Scientist: What is the target?

Colleague: A DUF4258 domain-containing protein from Halobacteriovoraceae, possibly just one domain of it. Our binder, a nanobody, meets a site made of strand, loops and helices.

Scientist: The target sequence is: MGKPIRPTKKTDRELFRLINKMLSNGEYFFKRHAKSRQKDRAIRDLEVLDILEGKRNRNRHRNKRKDKYEIGNEDWNYCIEGNNLDKKKMRIIISFENGMIPIITVMWIE

The starting nanobody, numbered sequentially like the target, is: DVQLVESGGGLVQPGGSLRLSCAASESILSNGAMAWYRQGPGEQRELVAVINRGGNPYYADSVKGRFTISRDNAKNMVYLLMSNLRPEDTAVYYCNRGVKDPWGQGTQVTVSS

Folding the sequences together gives this model.
Amino acid sequence: MGKPIRPTKKTDRELFRLINKMLSNGEYFFKRHAKSRQKDRAIRDLEVLDILEGKRNRNRHRNKRKDKYEIGNEDWNYCIEGNNLDKKKMRIIISFENGMIPIITVMWIE
Amino acid sequence: DVQLVESGGGLVQPGGSLRLSCAASESILSNGAMAWYRQGPGEQRELVAVINRGGNPYYADSVKGRFTISRDNAKNMVYLLMSNLRPEDTAVYYCNRGVKDPWGQGTQVTVSS
């Protein structure tokens, strides 16, 4: 069987490399919860994607303290933070599943 | 620029089936994931299904077990087979590589008796 061992967390280098590669290939989607948060909080898809891609003036970084594994998932949930162009700070929770990046939730912080 | 053209929509009774098609103007489809989205009246555009380059699909919960996404990379085509259609599936359906590409005009699906 070979489970219930938790998968190894990605290093920062591997995480950001895969984010950039997979986003450029369209290998992502926003889960319903993330879309609901975006509507309630006036967060746009492009703001989220610009942060995840590490566009200039976004200060993309990982918050390792927020990494979380839920039993049964293929990978960890990873926390990426950054700023929109108005310098508002955003937290984005993603994972990796079936060769895609589910964008699980988004929120303003501070 | 890549142009994506949706077709196959129409008026169908509840419980019916339709197959939507998405044609790309270039072979770019073989290099990435493709998705179907839909937008009902007064609603936000929502994801219906995604298929990656390797053919692995993801479905929104509202359509699991009823819809099948597939791709034919040689023909630059993506399909959405919709079965057991319900009135709440009424929407304009769009295909796209991701939200960054321009949206096409879509294809209207209307499920009504």

How do they fit together?

Colleague: CDR1 meets the target's Asn25 and Glu27, CDR2 its Phe29, Asn98 and Met100, and CDR3 the helix from Asp45 to Glu53. All structures and binding effects here come from computation, not measurement.

Scientist: Take tryptophan in place of Tyr58 and histidine in place of Lys100. The tyrosine rests on the target's Phe29 and Met100; the lysine lies against its Leu46 and Leu49 and pairs with Glu53.

Colleague: The mutant is predicted to weaken binding greatly and has no reliable pose. Added bulk or lost charge could be responsible.

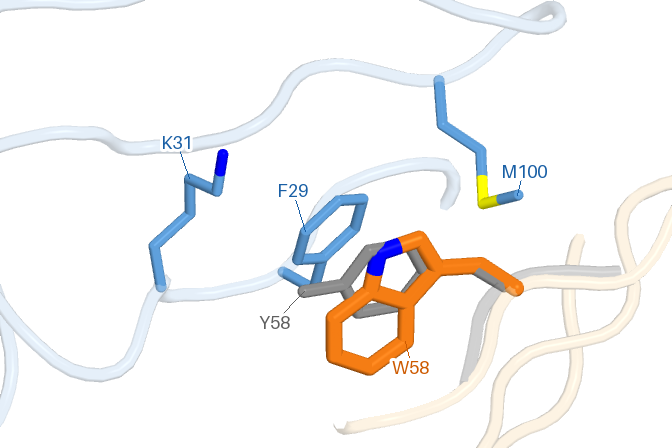
Tryptophan in place of Tyr58, overlaid on the parent's pose near target Phe29 and Met100 (old side chain gray, new orange, target blue). Dashes in these pictures mark polar contacts in a single prediction; the text goes by what most predictions agree on, which may be fewer bonds.

Scientist: And aspartate in place of CDR3's Arg97, which grazes the target's Gly26?

Colleague: Predicted binding weakens sharply, and the placement becomes uncertain. So faint a contact cannot explain that.

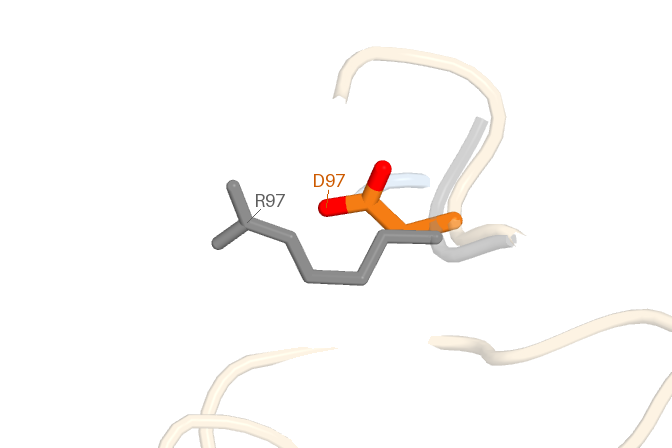
Aspartate in place of Arg97, overlaid on the parent's pose.

Scientist: CDR2's Asn52 hydrogen-bonds to the target's Asn98 backbone. What about serine there?

Colleague: That is predicted to weaken binding, leaving the pose in doubt. Serine may be too short to reach.

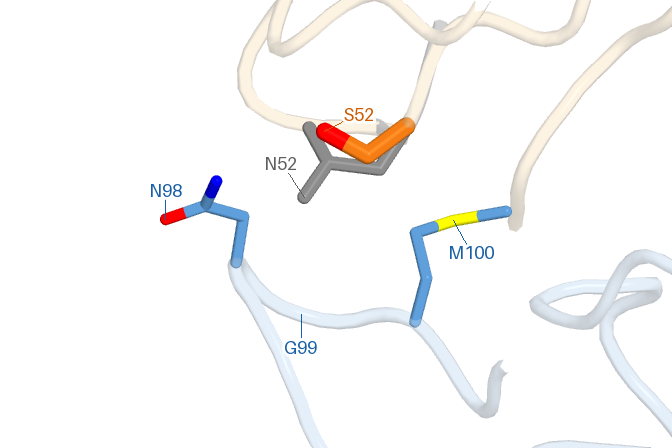
Serine in place of Asn52, beside target Asn98, Gly99 and Met100.

Scientist: Glycine in place of Pro57, which only brushes the target's Asn98 and Met100?

Colleague: The prediction is weaker binding, without a dependable pose. Glycine perhaps makes CDR2 too flexible.

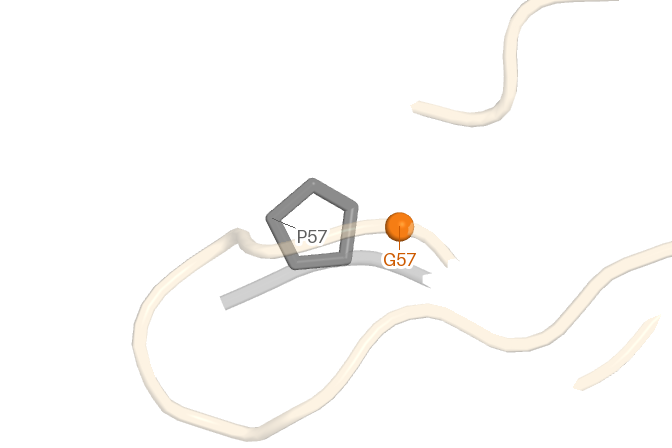
Glycine in place of Pro57.

Scientist: Glutamate in place of Tyr58, the ring on the target's Phe29 and Met100?

Colleague: It is predicted to weaken binding severely, and no clear pose emerges. A charge probably suits that greasy patch poorly.

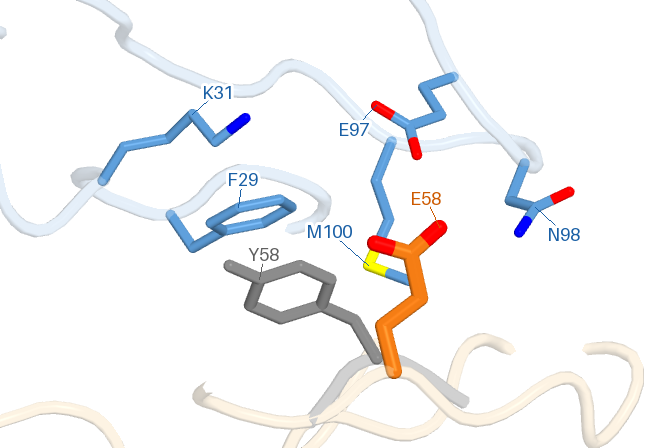
Glutamate in place of Tyr58, overlaid on the parent's pose near target Phe29 and Met100.

Scientist: Phenylalanine in place of that tyrosine, plus arginine in place of Lys100, the partner of the target's Glu53?

Colleague: Predicted binding is about unchanged, so the parent stays. Phenylalanine keeps the target's Phe29 but loses Met100; arginine adds a salt bridge to its Asp50 but leaves Leu49. Retaining ring and charge may be what matters.

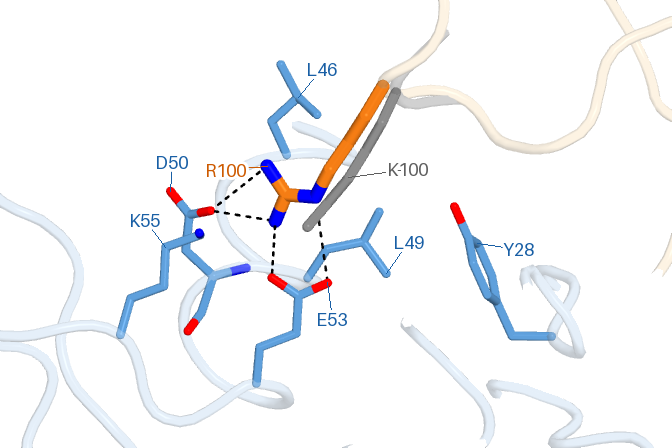
Arginine in place of Lys100, near target Leu46, Asp50 and Glu53.

Scientist: CDR3's Val99 sits against the target's Asp45. Suppose it becomes glutamate?

Colleague: Expect much weaker binding, with no trustworthy pose. The acids would likely repel each other.

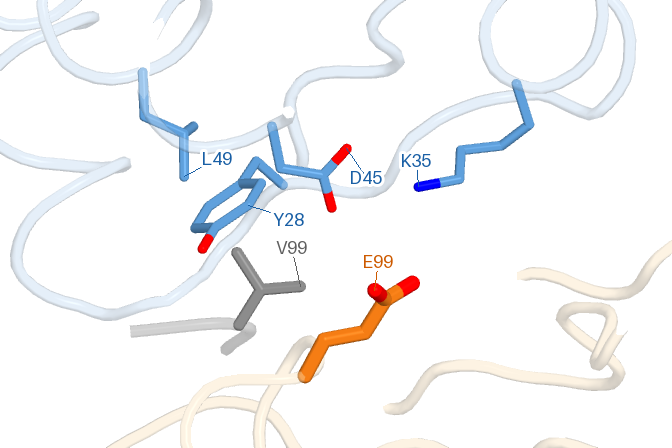
Glutamate in place of Val99, near target Tyr28 and Asp45.

Scientist: Consider glutamine in place of Asn52, leucine in place of Pro57 and valine in place of Tyr58. The originals face the target's Asn98 loop and Phe29.

Colleague: Together they are predicted to weaken binding greatly, with the pose unresolved. Losing the ring might contribute, but the mutations cannot be separated.

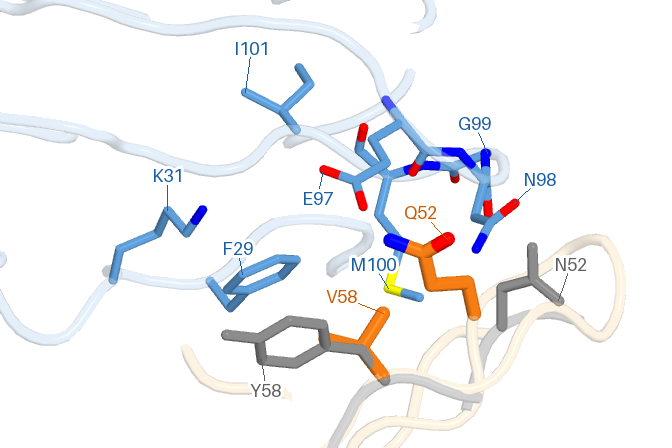
Glutamine in place of Asn52 and valine in place of Tyr58, overlaid on the parent's pose near target Phe29 and Asn98.

Scientist: Proline in place of Gly32, arginine in place of Asn52 and tyrosine in place of Arg97? Asn52 has its hydrogen bond; the others skim the target's Asn25 and Gly26.

Colleague: Binding weakens markedly in the prediction, and the nanobody finds no convincing position. Crowding or a distorted CDR1 is possible.

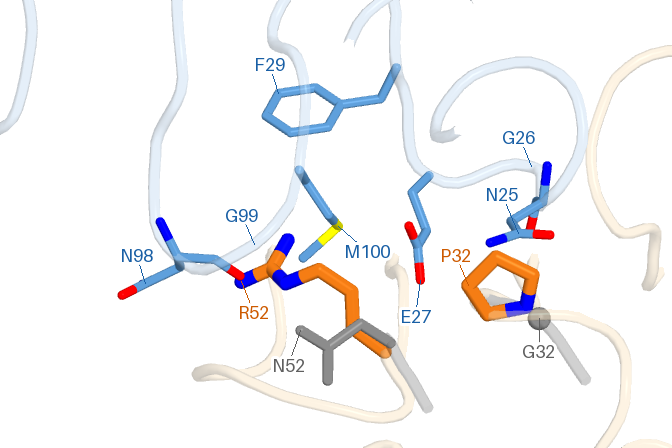
Arginine in place of Asn52 and proline in place of Gly32, overlaid on the parent's pose near target Asn25 and Asn98.

Scientist: Arginine in place of Tyr58, serine in place of Gly98 and histidine in place of Lys100? The originals meet the target's Phe29, Tyr28 (faintly) and Glu53, respectively.

Colleague: This mutant is predicted to weaken binding heavily, and its pose is unreliable. Giving up both the ring and lysine's dependable charge may be too costly.

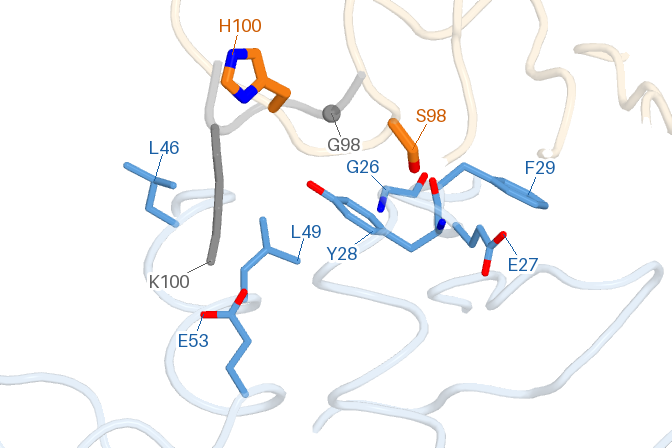
Histidine in place of Lys100 and serine in place of Gly98, overlaid on the parent's pose near target Tyr28 and Glu53.

Scientist: Histidine in place of Arg53, with glutamate in place of Arg97? These arginines lightly touch the target's Asn25 to Glu27 stretch.

Colleague: Far weaker binding is predicted, with no settled pose. Removing positive charge near the target's Glu27 could hurt, though the contacts say little.

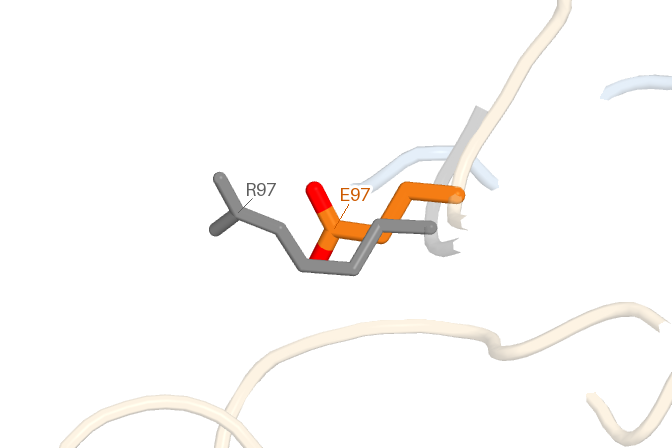
Glutamate in place of Arg97, overlaid on the parent's pose.

Scientist: Leucine in place of Val99, the neighbor of the target's Asp45?

Colleague: That is predicted to strengthen binding, and the mutant becomes the parent. Leucine reaches the target's Phe30, its backbone hydrogen-bonds to Tyr28, and the binder's Lys100 gains a salt bridge to Asp50. A longer nonpolar side chain seems to seat CDR3 better.

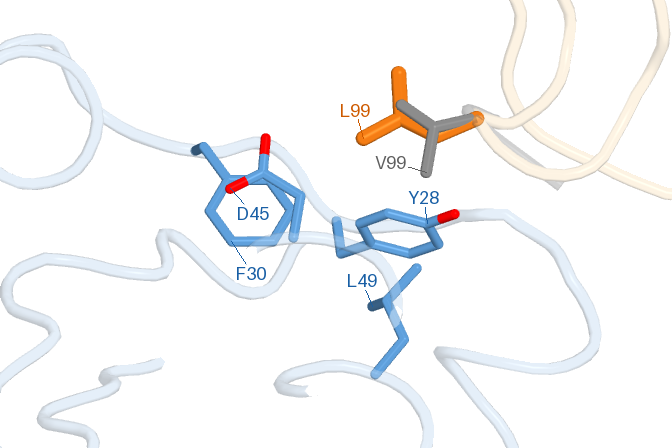
Leucine in place of Val99, near target Tyr28, Phe30 and Asp45.

Scientist: Threonine in place of Pro57, with arginine in place of Lys100? The proline now grazes the target's Met100; the lysine touches its Leu46 and Leu49 and pairs with Asp50 and Glu53.

Colleague: Predicted binding strengthens, so both carry forward. Thr57 makes a backbone hydrogen bond with the target's Asn98, while Arg100 keeps the salt bridges but leaves the leucines. The binder's Asn52 loses its hydrogen bond and Val50 its contact with Phe29, so the contacts don't clearly explain the gain.

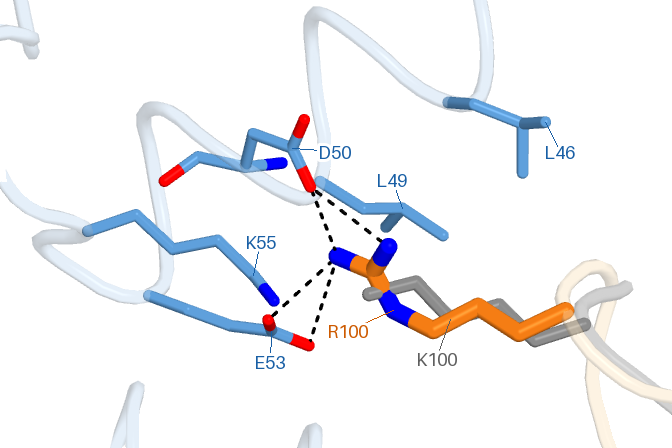
Arginine in place of Lys100, near target Asp50, Glu53 and Lys55.

Scientist: Tyrosine in place of Ala33, glutamine in place of Asn56 and serine in place of Arg97? Ala33 bonds backbone to backbone with the target's Asn25 and touches Gly26 and Glu27. Asn56 hydrogen-bonds to its Asn98 backbone, and Arg97 grazes Gly26.

Colleague: They are predicted to weaken binding drastically, and the pose is lost to uncertainty. Tyrosine may not fit where backbones come so close, but any of them could be responsible.

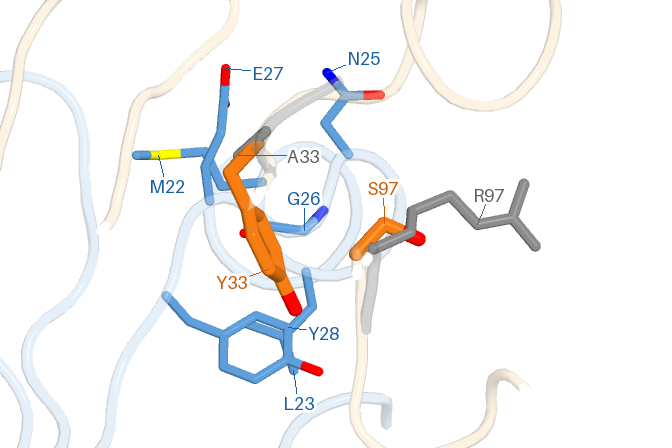
Tyrosine in place of Ala33 and serine in place of Arg97, overlaid on the parent's pose near target Asn25 and Glu27.

Scientist: Arginine in place of Gly98, which hardly reaches the target's Tyr28?

Colleague: Predicted binding barely moves, and the parent stays. Arginine only skims the target's Leu23, Ser24, Gly26 and Tyr28, apparently without gripping.

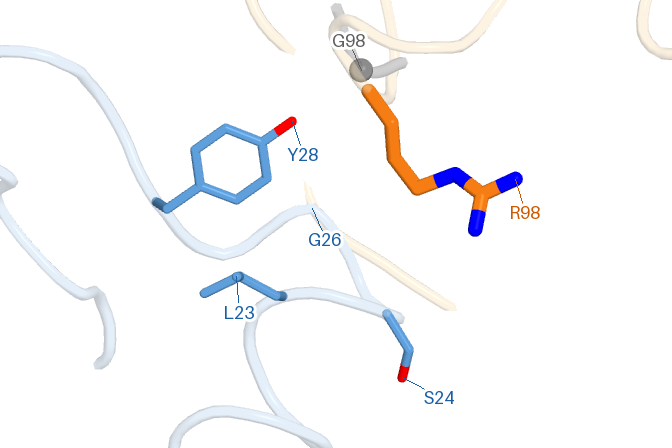
Arginine in place of Gly98, near target Leu23, Ser24, Gly26 and Tyr28.

Scientist: That same mutation, plus tyrosine in place of Gly32 and glycine in place of Ala33? Gly32 brushes the target's Asn25, and Ala33 bonds to it.

Colleague: The combination is predicted to strengthen binding and becomes the parent. Tyr32 lies against the target's Asn25, Gly33 keeps the backbone bond, and Arg98 hydrogen-bonds to the Ser24 backbone and presses on Gly26. The binder's Asn52 and Val50 recover their contacts, though Thr57 loses its bond. Since arginine alone changed little, the CDR1 mutations probably matter, perhaps by letting the nanobody settle closer.

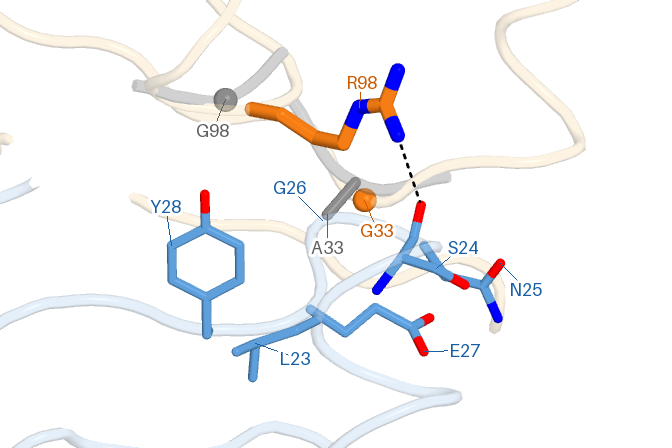
Glycine in place of Ala33 and arginine in place of Gly98, near target Ser24, Asn25 and Gly26.

Scientist: Alanine in place of Gly33, with serine in place of Arg53? Gly33 bonds to the target's Asn25. Arg53 now touches Asn25 and forms a salt bridge and backbone hydrogen bond with Glu27, despite the nearby Lys21.

Colleague: The pair is predicted to weaken binding greatly. Alanine keeps the bond and touches the target's Gly26 and Glu27 again, but serine scarcely reaches Glu27. I suspect the lost arginine contacts, though neither mutation is isolated.

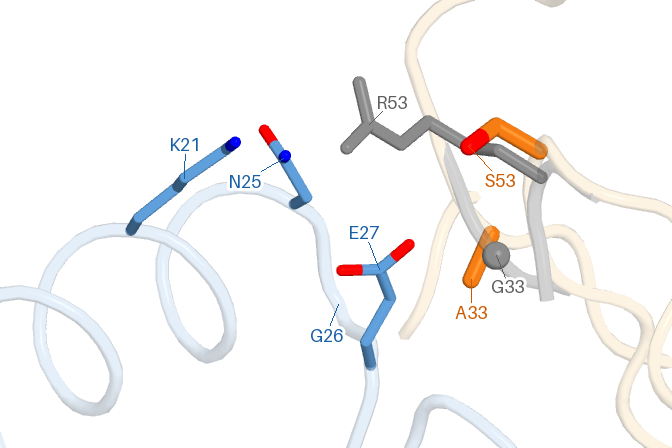
Alanine in place of Gly33 and serine in place of Arg53, near target Asn25 and Glu27.

Scientist: Which design is best overall?

Colleague: The parent carrying Tyr32, Gly33, Thr57, Arg98, Leu99 and Arg100. Its modelled interface is confident, and it is predicted to bind far more strongly than the start.

Its sequence is: DVQLVESGGGLVQPGGSLRLSCAASESILSNYGMAWYRQGPGEQRELVAVINRGGNTYYADSVKGRFTISRDNAKNMVYLLMSNLRPEDTAVYYCNRRLRDPWGQGTQVTVSS

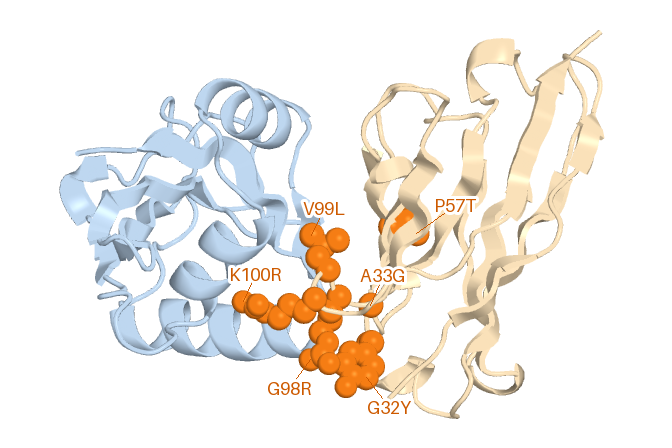
The final complex, target pale blue and binder pale orange, with changed side chains as orange spheres.

Scientist: So what does this target want from a binder?

Colleague: The predictions favor leucine at binder position 99, against the target's Tyr28 and Phe30, and positive charge at 100 and 53, facing its Asp50, Glu53 and Glu27. They favor tyrosine or phenylalanine at 58, joining Leu47 and Val50 on the target's Phe29, and asparagines at 52 and 56 for its Asn98 backbone. Near the target's Ser24 and Asn25, a small residue at 33 works together with Tyr32 and Arg98. They argue against acids at binder positions 58, 97 and 99, serine at 52 and glycine at 57.